# Nanobody variants against a Streptomyces WXG100 protein

The target was a WXG100 family type VII secretion target protein from Streptomyces.

Target sequence: MGMNGADLARLRELASKFDGDANQLQGLITSLQTACNDSGGYWTGGKAQQFRAEWESLKPTFDRFVETLRDAGRAARTNADNIDHATN

Starting nanobody, numbered sequentially along the chain: QVQLVESGGGLAKPGGSLRLSCVATGTISRLNLWGWYRQAPGKDRELVAEILMEFLANYADSVKGRFTISRDDAKNAVYLQMSDLKSEDTAVYYCNIILIYIGPDDPAIDRYWGQGTRVTVSS

Backbone model:
């Protein structure tokens, strides 16, 4: 089963999209963590404490999703490289 | 503020299928995490599946390959397609949404639960 240059370029473009999405999700994680850290300095009380607790509970799930996107990007690139080498 | 209404539960035979639906009323944040949880009699509530955006889903090991979570943002809805049902899938299933707000005001993470829909799998 062969793959032409346009198909290969689309696979590499997909890999780049996964990496871009991972970067965006990482940015959101960073923003939430910064808000969590800053809330201790200016925002106190039960609501602030609840926000911090909920975020700490959620962060592992978001970290896993970032890794899922990174893994997809790596898999797509490895696939493209293997196919490229096999058809030359 | 936000209310979740589940539907689609009921009685199924082993090997059968059910589709659970959950619709949110009210305004939900652009950044949100939907989830399905279940609680069997005498057991703790456990995560079944969760979804961020259309394509980032996570599943409990016990349901991988049999259940599929999906979402429809235009309808403010989440679904759980349950296939190859087993007796151990018998539980009350709860819809969950986590709303995440980041903006110029104080950040917030709000969690909401549905009332649950019962799924019974028996011969």
């Amino acid at each position: 089963m062969g793959m032409n240059g346009a198909d290969l370029a689309r696979l590499r473009e997909l890999a780049s999209k996964f990496d871009g999405d991972a970067n965006q999700l990482q940015g959101l994680i960073t923003s939430l963590q910064t808000a969590c850290n800053d809330s201790g300095g200016y925002w106190t009380g039960g609501k602030a404490q609840q926000f911090r607790a909920e975020w700490e509970s959620l962060k592992p799930t978001f970290d896993r999703f970032v890794e899922t996107l990174r893994d997809a990007g790596r898999a797509a690139r490895t696939n493209a490289d293997n196919i490229d080498h096999a058809t030359n | 503020q936000v209310q979740l209404v589940e539907s689609g539960g009921g009685l199924a035979k082993p090997g059968g299928s059910l589709r659970l639906s959950c619709v949110a009323t009210g305004t939900i944040s652009r950044l949100n995490l939907w989830g399905w949880y279940r609680q069997a009699p005498g057991k703790d509530r456990e995560l079944v599946a969760e979804i961020l955006m259309e394509f980032l889903a996570n599943y409990a090991d016990s349901v991988k390959g049999r259940f599929t979570i999906s979402r429809d943002d235009a309808k403010n809805a989440v679904y759980l397609q349950m296939s190859d049902l087993k007796s151990e899938d018998t539980a009350v299933y709860y819809c969950n949404i986590i709303l995440i707000y980041i903006g110029p005001d104080d950040p917030a993470i709000d969690r909401y639960w549905g009332q649950g829909t019962r799924v019974t799998v028996s011969s």

None of these binders was made or assayed, and all structures and effects on binding are computational predictions.

## CDR2 and neighbouring contacts

In trial 1, the F55N variant was predicted to bind about as well as the starting design. Binder Phe55, in CDR2, had only grazed target Asp21 and Leu69, and asparagine made no lasting contact. The ring apparently contributed little. The starting design remained the current lead.

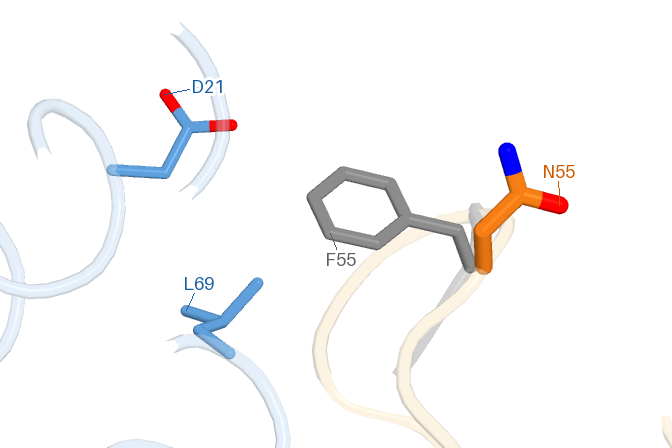
F55N beside target Asp21 and Leu69, with the old side chain in gray, the new one in orange and target residues in blue. The close-ups each come from a single predicted structure, whose polar contacts are dashed; some don't hold up in repeat predictions, and the text doesn't count them.

Trial 2 combined L31M, L33F and I98L and was predicted to bind far worse. In CDR1, binder Leu31 had rested on target Leu28 and binder Leu33 on target Phe65, while Ile98 of CDR3 had met target Leu58. The variant could not be placed reliably on the target. All three replacements were hydrophobic, suggesting a problem of shape, although no single swap could be blamed.

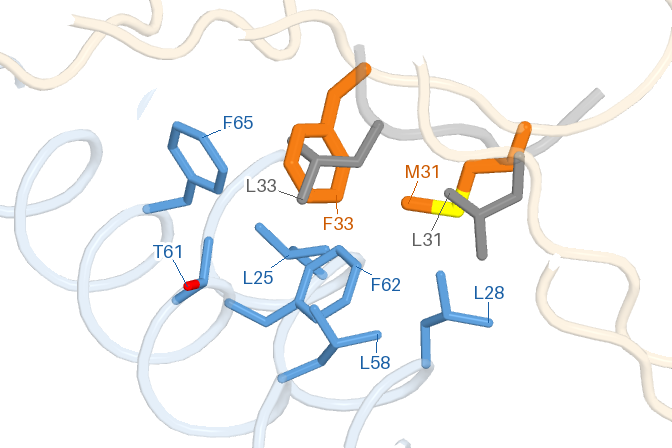
L33F and L31M with target Leu25, Leu28, Leu58, Thr61, Phe62 and Phe65.

With L52I, in trial 3, the nanobody was predicted to bind worse. Leu52 of CDR2 had nestled against target Leu25, Phe62 and Phe65. Isoleucine kept the aromatic contacts but lost Leu25, perhaps because it branches closer to the backbone and fills the space differently.

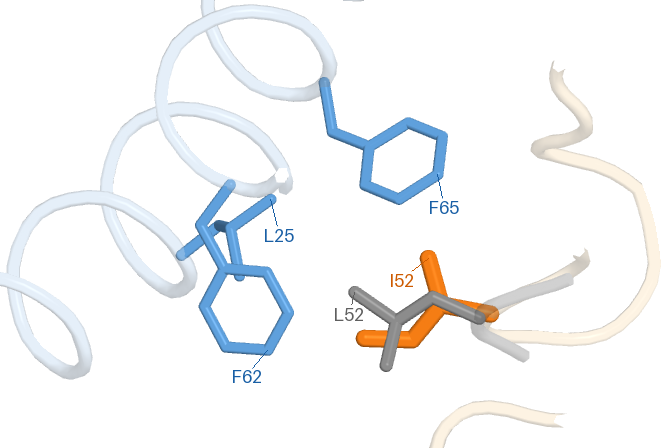
L52I with target Leu25, Phe62 and Phe65.

## CDR3 and the adjoining CDR2 positions

Trial 4 paired I100L with R111S, and the variant was predicted to bind far worse. In CDR3, Ile100 had lain against target Leu32, Leu58 and Phe62, and Arg111 had formed a salt bridge with target Glu54. No dependable binding mode emerged. Altered packing, loss of the charge pair or both may have been responsible.

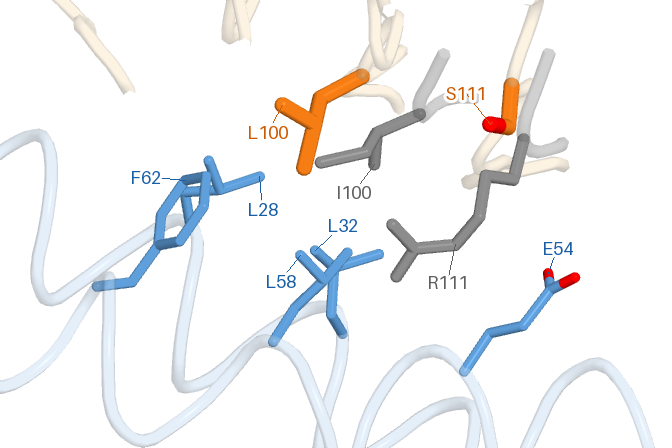
I100L and R111S with target Leu28, Leu32, Glu54, Leu58 and Phe62.

The L56R, A108I and I109R swaps of trial 5 also gave a design predicted to bind far worse. Binder Leu56 had covered target Phe65, Thr68 and Leu69. Binder Ala108 had brushed target Phe51, and binder Ile109 had contacted target Phe51, Glu54, Trp55 and Leu58. The variant's position on the target was uncertain. Placing charged arginines on largely nonpolar surfaces was a plausible cause, though the bulkier residue at 108 could have contributed.

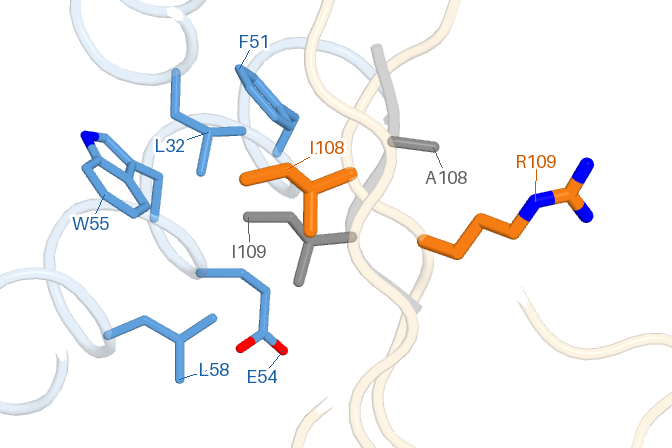
I109R and A108I, overlaid on the earlier design's pose, with target Leu32, Phe51, Glu54, Trp55 and Leu58.

Trial 6, comprising N58Y and P107I, was predicted to bind worse. Tyrosine at CDR2 position 58 kept the asparagine's contact with target Phe65 and added Arg64, and binder Glu50 gained a hydrogen bond to target Thr61. In CDR3, Pro107 had touched target Ala35, Trp43 and Phe51, whereas isoleucine touched Leu32 and Phe51. Losing Ala35 and Trp43 may have outweighed the gains, but the swaps were not tested separately.

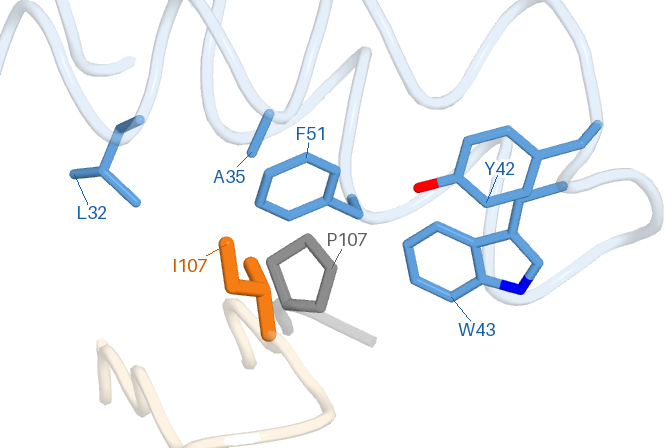
P107I with target Leu32, Ala35, Tyr42, Trp43 and Phe51.

G103D left predicted binding essentially unchanged in trial 7. Neither glycine nor aspartate at this CDR3 position engaged the target consistently. The hydrogen bond from binder Glu50 to target Thr61 appeared again, without evident benefit, and the swap was not kept.

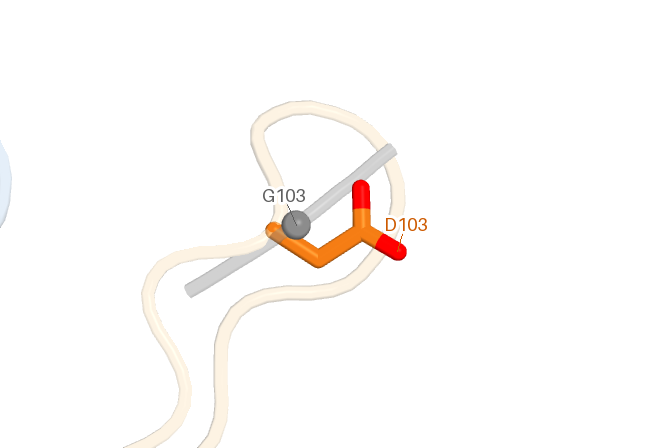
G103D, with no target residue close enough to be drawn.

In trial 8, the I100Y variant was predicted to bind far worse. Binder Ile100 had fitted among target Leu32, Leu58 and Phe62, and with tyrosine no convincing complex was obtained. The site probably could not accommodate a large ring with a polar tip.

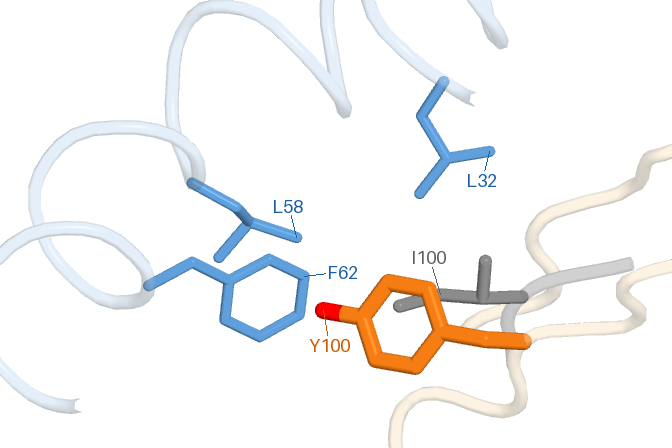
I100Y with target Leu32, Leu58 and Phe62.

## Binder position 55 and the CDR3 contacts

Trial 9 introduced F55Y, which was predicted to bind better. Where phenylalanine had skimmed target Asp21 and Leu69, tyrosine lay against Lys17 and Phe18 and hydrogen-bonded to Asp21. Binder Ile109 lost contact with target Leu58. Since asparagine had brought no gain, the benefit probably came from combining a ring's reach with a polar hydroxyl. This variant became the current lead.

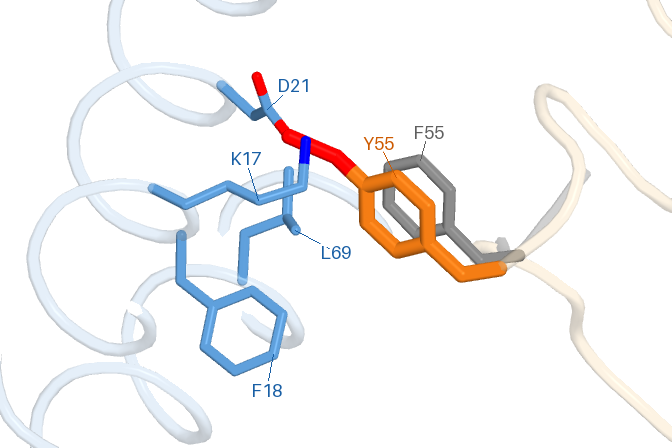
F55Y with target Lys17, Phe18, Asp21 and Leu69.

With I102L and R111S, in trial 10, the design was predicted to bind worse than the current lead. Leucine at CDR3 position 102 retained the contact with target Leu32 and added Leu28. Serine, however, could not replace the salt bridge to target Glu54, and binder Tyr55 lost target Lys17. The missing charge pair was a reasonable but unproven explanation.

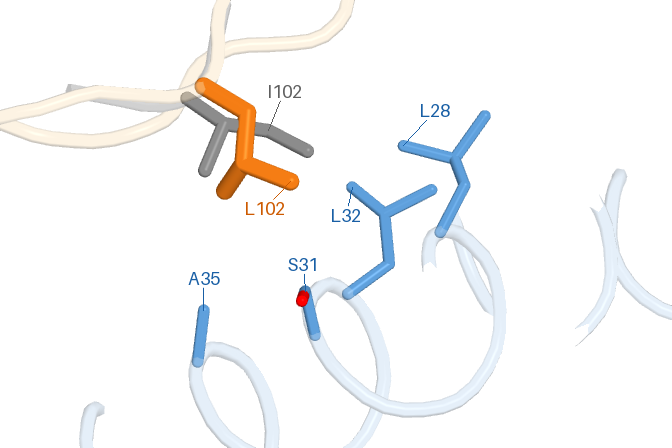
I102L with target Leu28, Ser31, Leu32 and Ala35.

Trial 11 combined L52Q and Y55A, and the result was predicted to bind far worse. The swaps put a polar amide where binder Leu52 had met target Leu25, Phe62 and Phe65, and removed the tyrosine that had engaged target Lys17, Phe18 and Asp21. No reliable pose was found, and either change could have contributed.

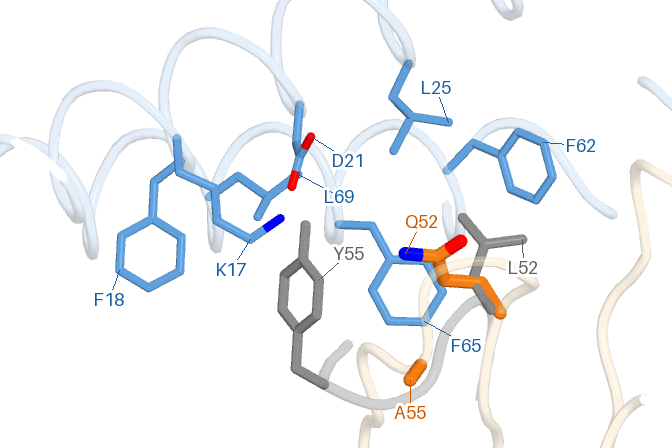
L52Q and Y55A, overlaid on the earlier design's pose, with target Lys17, Phe18, Asp21, Leu25, Phe62, Phe65 and Leu69.

The I98V variant of trial 12 was predicted to bind much like the current lead. Binder Ile98 had sat against target Leu58, which the shorter valine only just reached. Close packing here seemed dispensable, but isoleucine was retained.

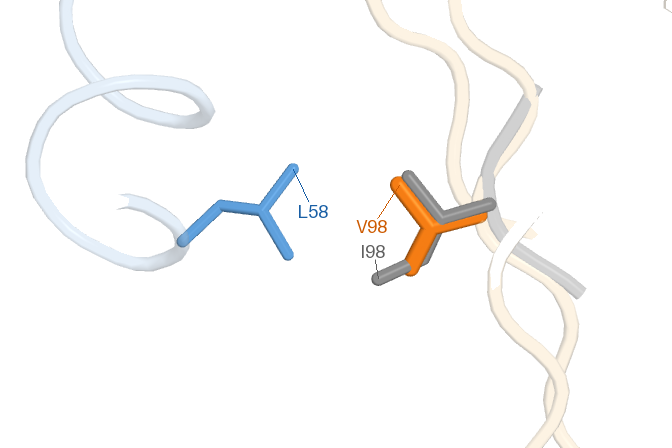
I98V with target Leu58.

In trial 13, Y55F, I102L and P104G together were predicted to make the nanobody bind worse. Binder Phe55 touched target Leu69 but gave up Lys17, Phe18 and the hydrogen bond to Asp21. Binder position 102 still met target Leu32, and position 104 made no stable contact with either residue. Undoing F55Y was a likely cause, although I102L had now appeared in two variants predicted to be weaker.

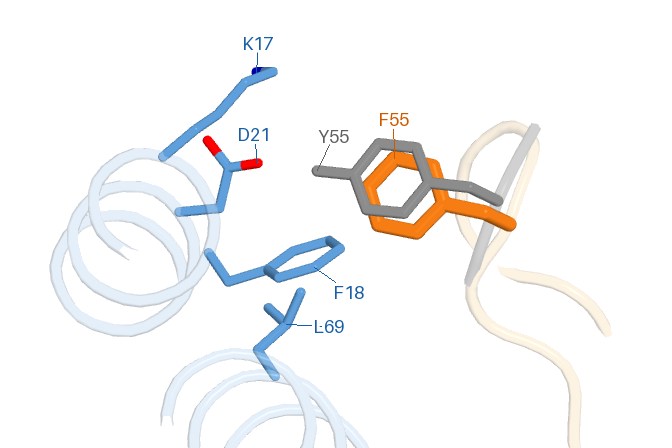
Y55F with target Lys17, Phe18, Asp21 and Leu69.

## Contacts around target Trp43 and Phe65

Trial 14, with L31I and D106I, was predicted to bind better. Binder position 31 stayed against target Leu28. In CDR3, Asp106 had both touched and hydrogen-bonded to target Trp43, and isoleucine kept only the packing. A nonpolar neighbour may have suited the indole ring, but the contacts did not clearly explain the gain or assign it to one swap. Both were carried into the current lead.

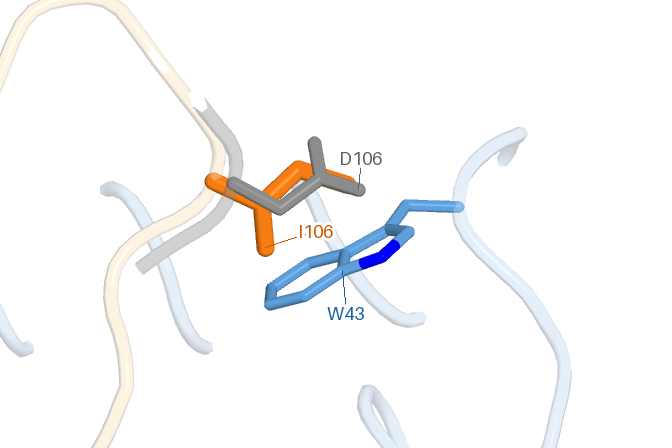
D106I with target Trp43.

The combination of P107L, I109V and D110S in trial 15 was predicted to bind far worse. Binder Leu107 kept target Ala35 and Phe51 but lost Trp43, and binder Val109 kept target Phe51 and Glu54 but lost Trp55. Binder Asp110 had glanced off target Gln50, whereas serine made no persistent contact. Binder Glu50 gained target Phe65, but binder Leu52 lost target Phe62, suggesting a disturbance beyond CDR3.

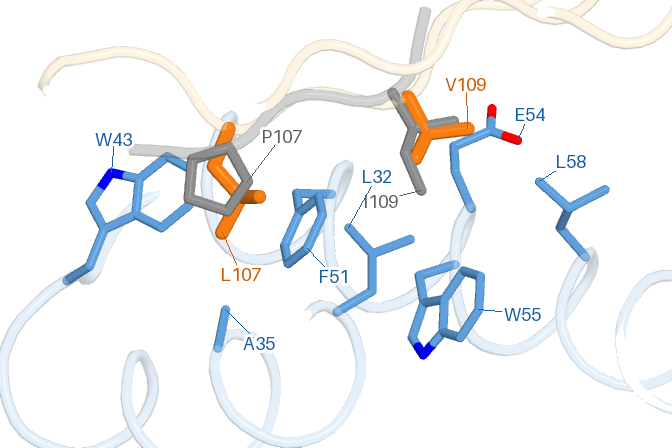
I109V and P107L with target Leu32, Ala35, Trp43, Phe51, Glu54, Trp55 and Leu58.

Trial 16 joined L56P to P107L and I109V, and this design was predicted to bind better. Binder Pro56 contacted target Phe18 and Leu69, where leucine had covered Phe65, Thr68 and Leu69. Binder Leu107 held target Trp43 and Phe51 without Ala35, and binder Val109 kept target Phe51 and Glu54 while exchanging Trp55 for Leu58.

Other contacts shifted too. Binder Ile31, Glu50 and Met53 gained target Phe62, Phe65 and Leu28, respectively. Binder Tyr55 lost target Phe18 and its hydrogen bond to Asp21, and binder Ile100 lost target Leu32. The contrast with trial 15 implicated adding L56P, keeping Asp110 or both. Proline's restricted backbone may have helped reseat CDR2. All three swaps entered the current lead.

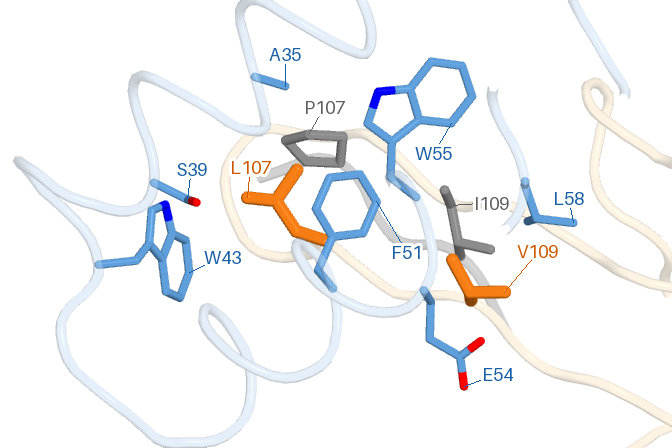
I109V and P107L with target Ala35, Ser39, Trp43, Phe51, Glu54, Trp55 and Leu58.

In trial 17, the reversion L107P was predicted to bind about equally well. Both binder side chains rested on target Trp43 and Phe51, so leucine had probably added little to the preceding gain. It nevertheless stayed in the current lead.

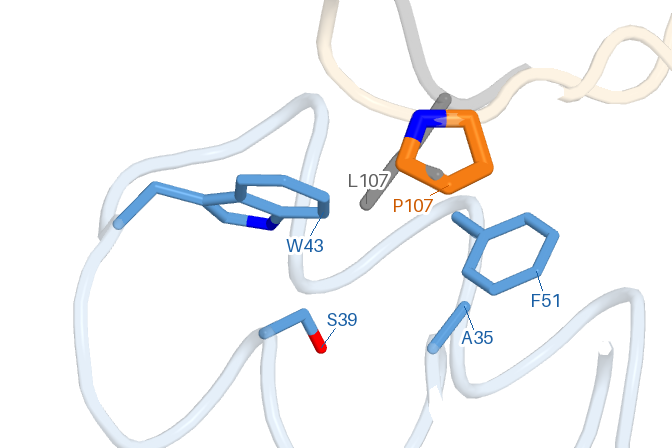
L107P with target Ala35, Ser39, Trp43 and Phe51.

The L52F variant of trial 18 was predicted to bind far worse. Binder Leu52 had sat among target Leu25, Phe62 and Phe65, and phenylalanine yielded no trustworthy pose. Taken with L52I, this suggested a site that required leucine's size and shape as well as its hydrophobicity.

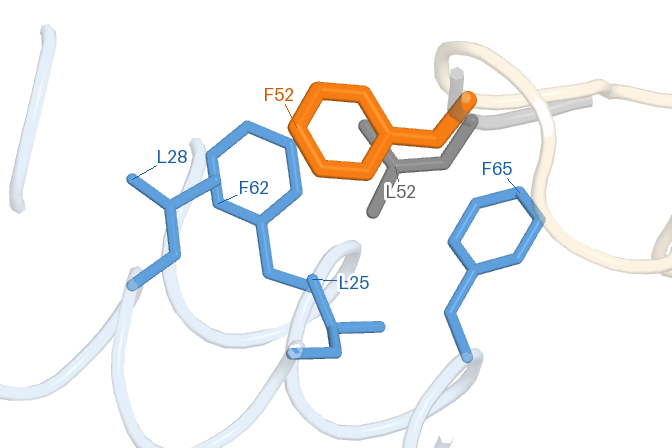
L52F with target Leu25, Leu28, Phe62 and Phe65.

## The overall interface

The best design came from trial 16 and carried L31I, F55Y, L56P, D106I, P107L and I109V. It was predicted to bind far better than the starting nanobody, with a confidently modelled interface.

Final sequence: QVQLVESGGGLAKPGGSLRLSCVATGTISRINLWGWYRQAPGKDRELVAEILMEYPANYADSVKGRFTISRDDAKNAVYLQMSDLKSEDTAVYYCNIILIYIGPDILAVDRYWGQGTRVTVSS

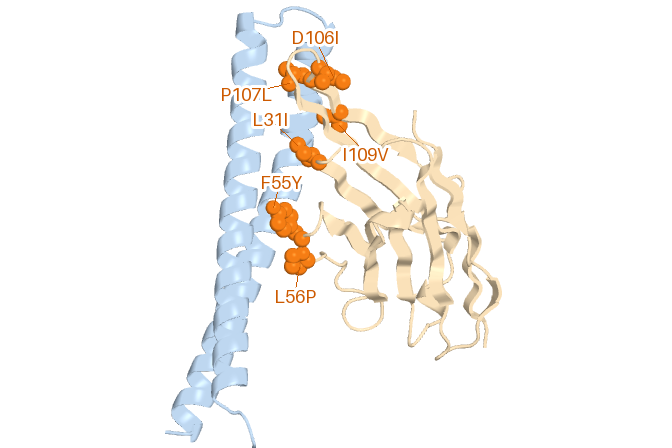
The final complex, with the target in pale blue, the binder in pale orange and side chains that differ from the start as orange spheres.

The predictions favored closely fitted aliphatic side chains on the target's hydrophobic helical face. The clearest preferences were binder Leu52 against target Leu25, Phe62 and Phe65, and binder Ile100 against target Leu58 and Phe62. Binder Ile31, Leu33, Met53 and Ile102 extended this packing over target Leu28, Leu32, Ala35, Phe62 and Phe65, while binder Asn58 hydrogen-bonded to target Thr68.

At one end, the models favored binder Tyr55, which finally lay against target Asp21, Leu25 and Leu69, with binder Pro56 beside target Phe18. At the other, they accepted leucine or proline at binder position 107 against target Trp43 and Phe51, alongside binder Val109 and a salt bridge from binder Arg111 to target Glu54. Binder positions 98 and 103 tolerated the swaps tried singly.

The predictions argued against aromatic rings at binder positions 52 and 100, and against isoleucine at 52. On evidence from combined swaps only, they also disfavored charged or polar residues at the nonpolar contacts, and the removal of binder Asp110 or Arg111.